The target was the PucR C-terminal helix-turn-helix domain-containing protein from Brachyspira aalborgi.

Target sequence: MNLKFSTACGVIVNSLDNIPYSYEHADFLLNYIEFKNKSVYFIEDYILEFLTLSEEANSKMILGNALNIIKRSPLYKETITAMSKNDMNINKACESLQIHRNTMVYRMKKIKKILGLDPINNHKDRIKFYILSIILNKKELK

Starting minibinder sequence: MIFYAVIKFPIELGGKIYYAELDPEVEDREELEEIAKDIKDELEKRGPNAIEWLKERKFEVRER

A model of the two together, with the target as the first chain:
Amino acid sequence: MNLKFSTACGVIVNSLDNIPYSYEHADFLLNYIEFKNKSVYFIEDYILEFLTLSEEANSKMILGNALNIIKRSPLYKETITAMSKNDMNINKACESLQIHRNTMVYRMKKIKKILGLDPINNHKDRIKFYILSIILNKKELK
Amino acid sequence: MIFYAVIKFPIELGGKIYYAELDPEVEDREELEEIAKDIKDELEKRGPNAIEWLKERKFEVRER
């Protein structure tokens, strides 16, 4: 018999009038996260994901040219995802992709040339990388 | 001052997916974790009867 469950927690609010916000947060977590069995998830740990995907049409419009370019090659998506998940730590990203550091450096130079983004050295470009990763890795639910 | 949070529980049992929810009075994240642990322990104790237990306790339960 296979019982699996997880917990999605919205924000703690100080008024009954604000419970709908907490409900929205819990709903977002349910639809966004692939839950690990018996894990607890809090909206405070997913602020960027929530804000990005709650304004998804606007986020995609702002980053639309970058998204169109990235769709041309799985290599760009893979690279952006690995670097974002590892907070720009090249060594950890390389481990996750099983590639050499020199290969990652080459890929990041190519991305800078094509997208104009340098997330290692520019904090605003880093935020764009995180948002791109969130959009590119959103699970498609109908 | 009274604080609240909405907690939702996706549950998979017998190949079906259910969603249970509640909006407890809580003050902090530690208390939310304690509530989740208490529900986890009861669901594990009930096993194949977990969904029945939730319905008997009048949790809002939905099947997807």
């Amino acid at each position: 018999m296979n019982l699996k469950f997880s917990t999605a927690c919205g924000v703690i609010v100080n008024s009954l009038d604000n419970i709908p916000y907490s409900y929205e947060h819990a709903d977002f977590l349910l639809n966004y996260i692939e839950f690990k069995n018996k894990s607890v998830y809090f909206i405070e740990d997913y602020i960027l994901e929530f804000l990005t995907l709650s304004e998804e049409a606007n986020s995609k419009m702002i980053l639309g040219n970058a998204l169109n370019i990235i769709k041309r090659s799985p290599l760009y998506k893979e690279t952006i995802t690995a670097m974002s998940k590892n907070d720009m730590n090249i060594n950890k990203a390389c481990e996750s992709l099983q590639i050499h550091r020199n290969t990652m450096v080459y890929r990041m130079k190519k991305i800078k040339k094509i997208l104009g983004l340098d997330p290692i050295n520019n904090h605003k470009d880093r935020i764009k990388f995180y948002i791109l990763s969130i959009i590119l890795n959103k699970k498609e639910l109908k | 001052m009274i604080f609240y949070a909405v907690i939702k529980f996706p549950i998979e049992l017998g190949g079906k997916i259910y969603y249970a929810e509640l909006d407890p009075e809580v003050e902090d994240r530690e208390e939310l974790e304690e509530i989740a642990k208490d529900i986890k322990d009861e669901l594990e104790k009930r096993g194949p009867n977990a969904i029945e237990w939730l319905k008997e306790r009048k949790f809002e339960v939905r099947e997807r």

Nothing was measured in the laboratory: all structures were computed, and each effect was judged from a model's assessment of the predicted interface.

## Variant 1: Gly14→Glu

The binder mutation Gly14→Glu left predicted binding essentially unchanged and was not kept. The loop glycine had only grazed target Asn2, whereas glutamate formed a backbone hydrogen bond with it. That bond did not involve the new side chain and brought no evident benefit.

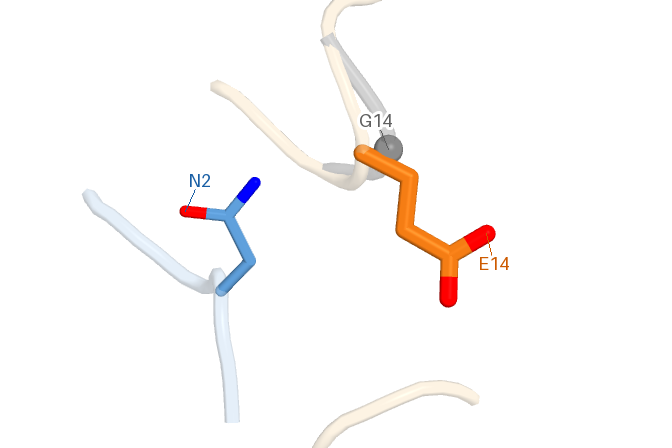
Gly14→Glu beside target Asn2, with the old side chain gray, the new one orange and target residues blue. Throughout, dashed lines are the polar contacts of just the one model drawn; only those that persist from model to model count as bonds in the text.

## Variant 2: Lys40→Ala

Lys40→Ala was predicted to strengthen binding, giving the best design so far. In the binder's first helix, lysine had lain against target Phe5 and Lys38, while alanine touched only Phe5. The mutation probably relieved repulsion between the lysines while preserving a nonpolar contact with the ring.

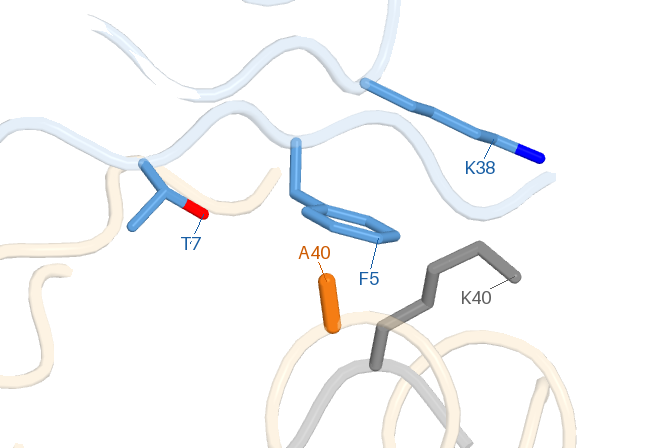
Lys40→Ala with target Phe5, Thr7 and Lys38.

## Variant 3: Tyr4→Phe/Phe9→Ser/Tyr19→Trp

Tyr4→Phe/Phe9→Ser/Tyr19→Trp ranked level with the best design so far and was set aside. Phe4 kept the backbone hydrogen bond to target Val13 and the packing against Leu16 and Ile19, losing Ser15. Ser9 hydrogen-bonded to target Thr7 instead of packing against it, and Trp19 still met target Leu30. These exchanges may have been individually neutral or mutually offsetting.

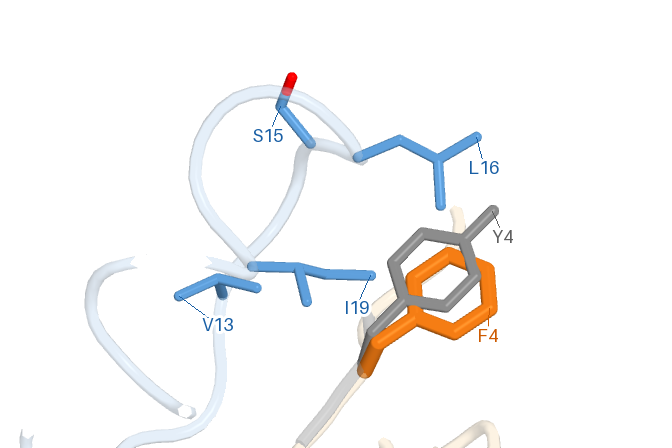
Tyr4→Phe with target Val13, Ser15, Leu16 and Ile19.

## Variant 4: Val6→Met/Asp23→Ile/Arg29→Phe

Predicted affinity was higher with Val6→Met/Asp23→Ile/Arg29→Phe, and all three mutations were carried forward. Met6 preserved valine's contacts with target Gly10, Ser22 and Tyr23. Ile23, in a loop, packed against target Ile19, which aspartate had hardly reached. Phe29, in the first helix, gave up a salt bridge to target Asp45 and rested against Phe42 and Glu44. Better coverage of hydrophobic surface plausibly helped, although no mutation was isolated.

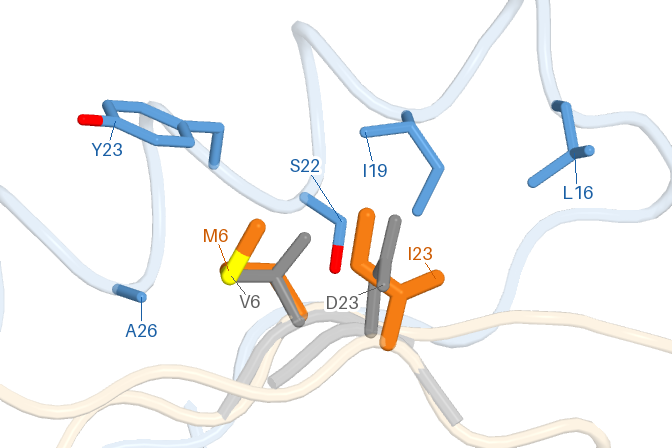
Val6→Met and Asp23→Ile with target Leu16, Ile19, Ser22, Tyr23 and Ala26.

## Variant 5: Lys8→Tyr/Tyr19→Lys/Glu33→His

Lys8→Tyr/Tyr19→Lys/Glu33→His was computed to be unfavorable and was discarded. In the binder's first strand, Tyr8 still packed against the target helix but lacked lysine's hydrogen bond to Tyr23 and salt bridge to Asp27. Position 19 remained marginal to target Leu30, and His33 kept the contact with target Phe42. A rigid ring may have fitted position 8 less well than a flexible chain.

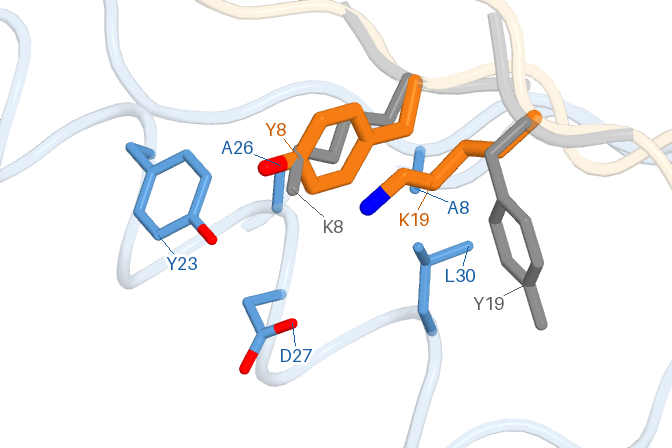
Lys8→Tyr and Tyr19→Lys with target Ala8, Tyr23, Ala26, Asp27 and Leu30.

## Variant 6: Met6→Val/Lys8→Met/Phe29→Asn

Met6→Val/Lys8→Met/Phe29→Asn made little difference to predicted binding and was not adopted. Val6 made the same contacts as methionine, and Asn29 lost the packing against target Phe42. Met8 lay along target Tyr23, Ala26 and Asp27 without lysine's polar side-chain interactions. Neither that salt bridge nor the ring at position 29 therefore appeared essential in this combination.

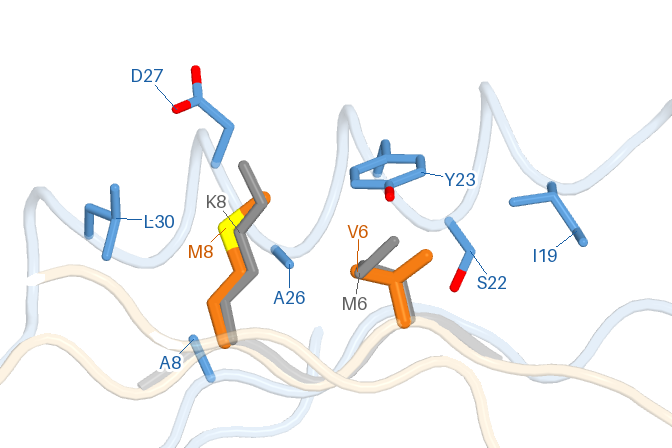
Lys8→Met and Met6→Val with target Ser22, Tyr23, Ala26, Asp27 and Leu30.

## Variant 7: Tyr4→Met/Glu12→Lys/Tyr19→His

Predicted binding was weaker for Tyr4→Met/Glu12→Lys/Tyr19→His, which was dropped. Met4 retained most of tyrosine's contacts except target Asn14, and His19 made no lasting contact. Lys12 kept the backbone hydrogen bond to target Lys4 and touched Phe35, but lost glutamate's salt bridge to Lys36. A positive charge near these target lysines, or the missing ring at position 4, could have been responsible.

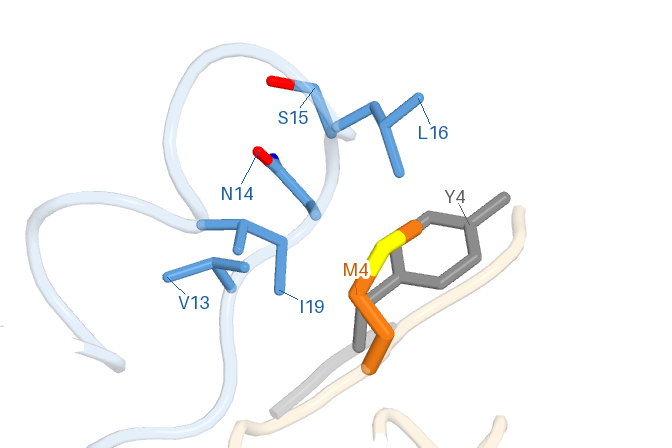
Tyr4→Met with target Val13, Asn14, Ser15, Leu16 and Ile19.

## Variant 8: Tyr4→Asp/Ile7→Val/Ile23→Leu

Tyr4→Asp/Ile7→Val/Ile23→Leu ranked lower than the best design so far and was rejected. Val7 and Leu23 maintained the contacts with target Cys9 and Ile19, respectively. Asp4 kept its backbone hydrogen bond but no longer covered target Asn14, Ser15 or Leu16. Placing a short, charged side chain on this partly hydrophobic patch was the likeliest cost.

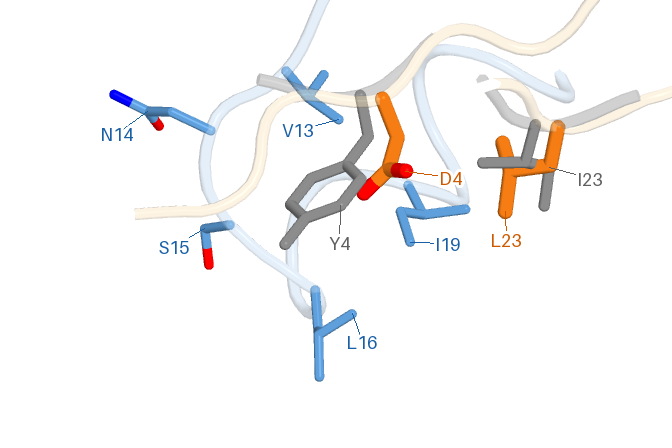
Tyr4→Asp and Ile23→Leu with target Val13, Asn14, Ser15, Leu16 and Ile19.

## Variant 9: Met1→Ser/Phe9→Met/Val26→Pro

Met1→Ser/Phe9→Met/Val26→Pro was computed to be favorable and became the best design so far. Position 1 had no persistent target contact before or after. Flexible Met9, in the first strand, reached target Phe5 as well as Thr7, and binder Glu21 gained a hydrogen bond to target Tyr23. Pro26 touched target Ile12 as valine had, and may have stiffened its loop. The contributions could not be separated.

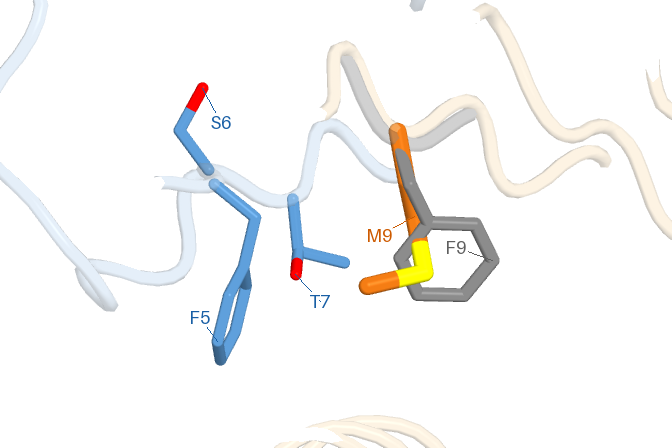
Phe9→Met with target Phe5, Ser6 and Thr7.

## Variant 10: Ile11→Trp/Pro26→Phe/Pro48→Gln

Ile11→Trp/Pro26→Phe/Pro48→Gln was predicted to weaken binding and was not retained. Phe26 still met target Ile12, but Trp11 lost target Phe5 and Gln48 lost target Met1. The backbone hydrogen bonds from binder Pro10 and Glu12 to target Ser6 and Lys4 also disappeared, suggesting that the bulky tryptophan disturbed the strand pairing on either side of it.

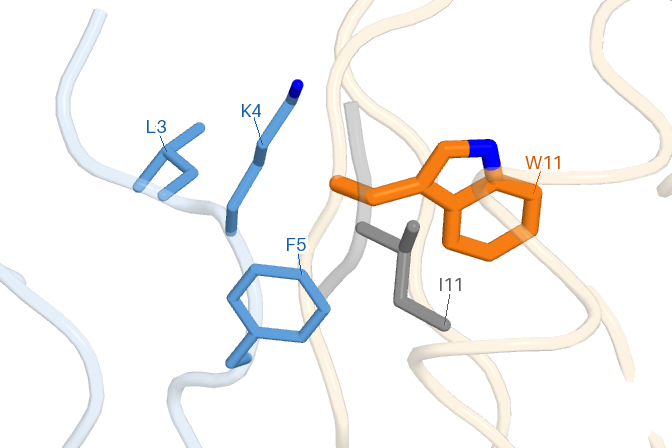
Ile11→Trp with target Leu3, Lys4 and Phe5.

## Variant 11: Glu12→Arg/Leu13→Thr/Leu32→Val

Predicted affinity fell with Glu12→Arg/Leu13→Thr/Leu32→Val, so the variant was discarded. Arg12 preserved the backbone hydrogen bond to target Lys4, and helical Val32 added target Cys9 to its contacts with Ile12 and Phe42. Thr13 kept target Leu3 but lost Met1. Reduced hydrophobic coverage there, or another positive charge at position 12, may have accounted for the decline.

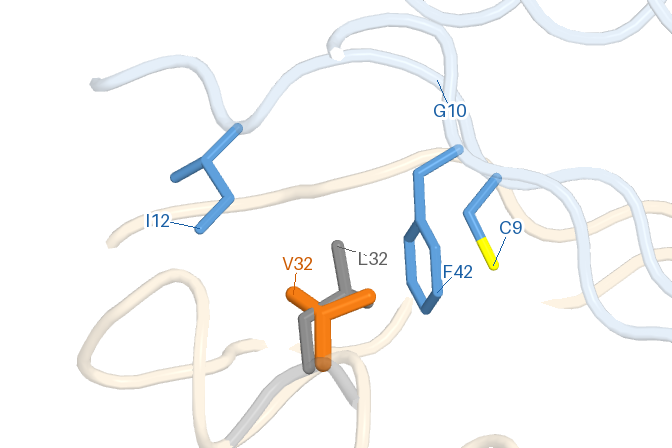
Leu32→Val with target Cys9, Gly10, Ile12 and Phe42.

## Variant 12: Phe3→Gln/Ile7→Arg/Leu13→Asp

Phe3→Gln/Ile7→Arg/Leu13→Asp ranked far lower and was rejected. The model could not place this binder reliably, so its new contacts were unknown. Phe3 had packed against target Ile12 and Asn14, Ile7 against Cys9, and Leu13 against Met1 and Leu3. Polar or charged replacements probably suited these largely nonpolar sites poorly, though the share of each was unclear.

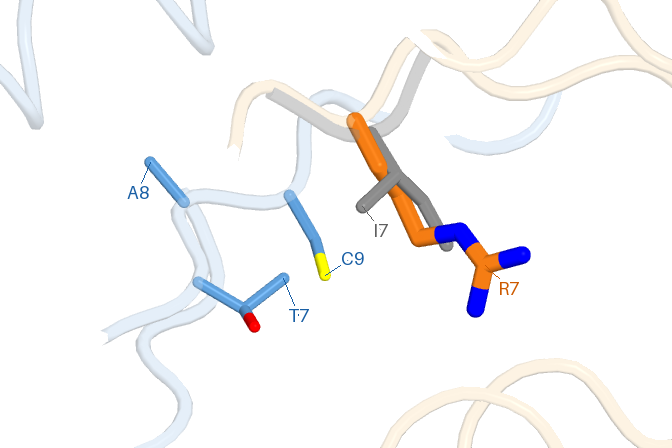
Ile7→Arg with target Thr7, Ala8 and Cys9.

## Variant 13: Glu21→Arg

Glu21→Arg had no appreciable effect on predicted affinity and was not kept. From the binder's second strand, arginine hydrogen-bonded to target Tyr23, as glutamate had, and also packed against it. A tyrosine hydroxyl can donate or accept a hydrogen bond, which may explain why either charge was tolerated.

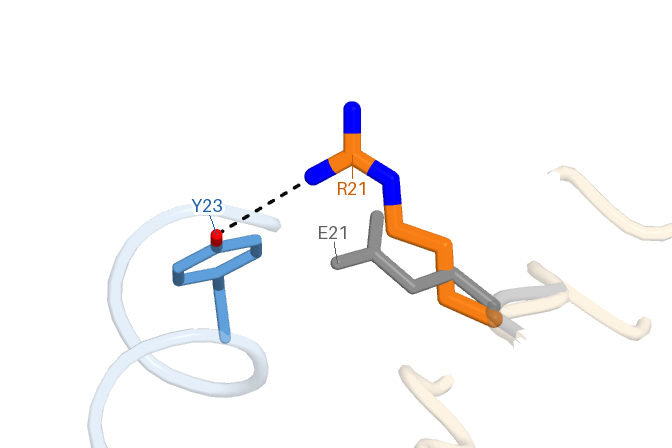
Glu21→Arg with target Tyr23.

## Variant 14: Lys8→Ala/Asp28→Arg/Phe29→Leu

Lys8→Ala/Asp28→Arg/Phe29→Leu weakened predicted binding and was dropped. Ala8 retained the backbone hydrogen bond to target Ala8 and the contact with Leu30, but no longer reached Tyr23, Ala26 or Asp27. Position 28 stayed peripheral, and Leu29 lost target Phe42. Because variant 6 had tolerated Met8 and Asn29, the shortened side chain at position 8 was a plausible cause.

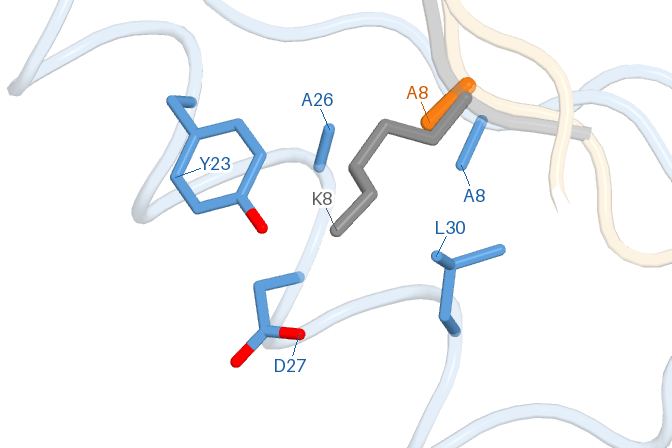
Lys8→Ala with target Ala8, Tyr23, Ala26, Asp27 and Leu30.

## Variant 15: Phe3→Asn

Phe3→Asn was computed to be neutral and was not carried forward. Asparagine kept the contact with target Ile12 and lost that with Asn14. This loop position evidently accepted a polar residue, pointing to positions 7 and 13 as likelier sources of the large decline in variant 12.

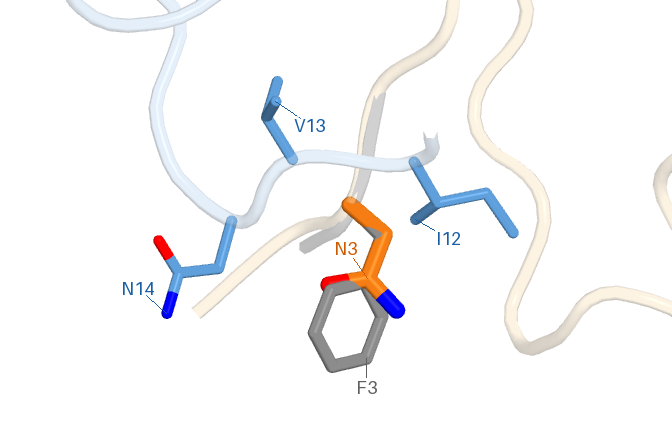
Phe3→Asn with target Ile12, Val13 and Asn14.

## Variant 16: Glu44→Asp

Predicted binding was about the same with Glu44→Asp, and glutamate was retained. The shorter acid, in the first helix, still formed the salt bridge with target Lys38 and additionally touched Phe5. Either chain length seemed sufficient to pair the charges.

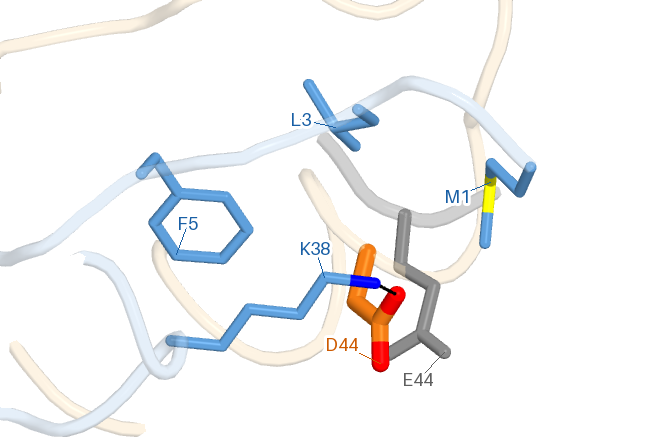
Glu44→Asp with target Met1, Leu3, Phe5 and Lys38.

## Variant 17: Tyr4→Trp/Glu12→Ala/Glu33→Asp

Tyr4→Trp/Glu12→Ala/Glu33→Asp ranked alongside the best design so far without replacing it. Trp4 added target Asn14 and Ile19 to tyrosine's contacts, and Asp33 still met target Phe42. Ala12 preserved the backbone hydrogen bond to target Lys4, suggesting that position 12 did not require an acid.

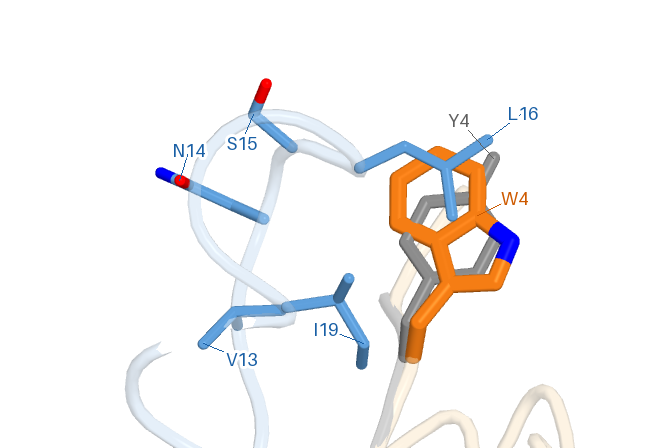
Tyr4→Trp with target Val13, Asn14, Ser15, Leu16 and Ile19.

## Variant 18: Phe3→Tyr

Phe3→Tyr left predicted affinity effectively unaltered and was set aside. Both rings lay against target Ile12 and Asn14, and the added hydroxyl found no hydrogen-bonding partner on the target.

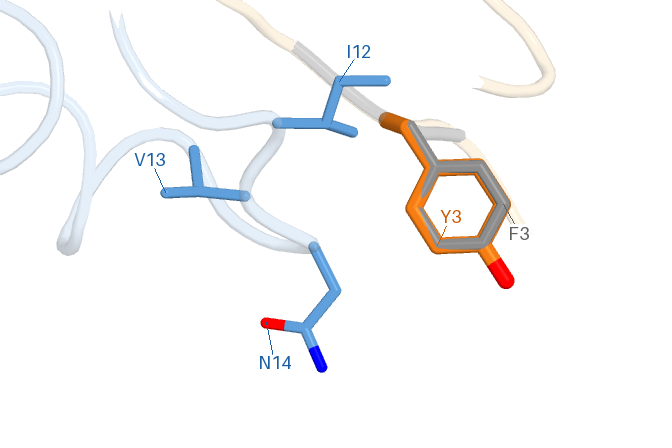
Phe3→Tyr with target Ile12, Val13 and Asn14.

## Variant 19: Met9→Phe/Ile11→Lys/Leu13→Gln

Met9→Phe/Ile11→Lys/Leu13→Gln was predicted to weaken binding greatly and was rejected. No dependable binding arrangement emerged. Previously, Met9 and Ile11 had covered target Phe5, and Leu13 had covered Met1 and Leu3. Since earlier designs had accommodated Phe9, the loss of hydrophobic side chains at positions 11 and 13 was the more probable explanation.

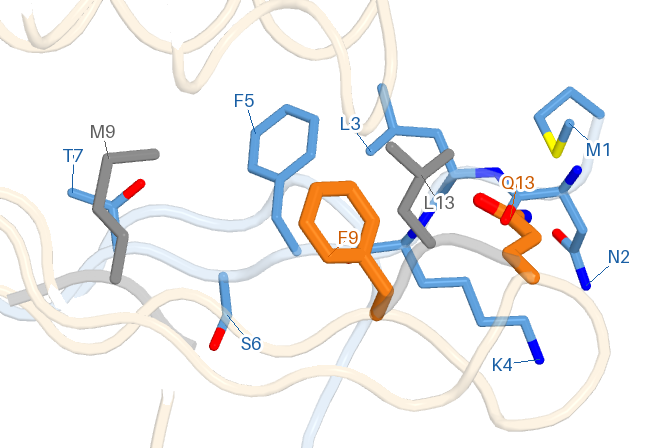
Leu13→Gln and Met9→Phe, laid onto the earlier design's pose, with target Met1 through Thr7.

## Final design

Variant 9 was the best design overall, with a confidently modelled interface and far stronger predicted binding than the start. It carried Met1→Ser/Val6→Met/Phe9→Met/Asp23→Ile/Val26→Pro/Arg29→Phe/Lys40→Ala.

Final sequence: SIFYAMIKMPIELGGKIYYAELIPEPEDFEELEEIAKDIADELEKRGPNAIEWLKERKFEVRER

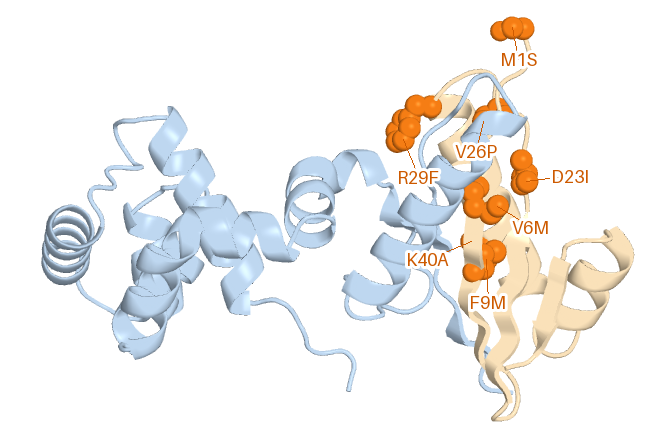
The final complex, with the target pale blue, the binder pale orange and side chains differing from the start shown as orange spheres.

## What the predictions favored

The predictions favored an extended binder segment whose positions 4, 6, 8, 10 and 12 paired through the backbone with target Val13, Gly10, Ala8, Ser6 and Lys4. Hydrophobic Ile7, Ile11 and Leu13 covered target Cys9, Phe5 and Met1/Leu3. Every variant placing a polar or charged residue at these three positions ranked lower, although always with accompanying mutations.

Elsewhere on the binder, the better-ranked designs had an aromatic residue at position 4 near target Leu16, a long flexible chain at position 8 across target Tyr23 and Asp27, and nonpolar residues at positions 9 and 23 against target Phe5 and Ile19. Near target Lys38, alanine was preferred to lysine at position 40, the only gain traced to a single mutation, and either acid served at position 44. Positions 3, 14 and 21 tolerated the single changes tested.

Beyond preserving those hydrophobic contacts, the predictions argued for avoiding lysine at position 40 and, less certainly, a positive charge at position 12, tryptophan at position 11, aspartate at position 4, and alanine or tyrosine at position 8.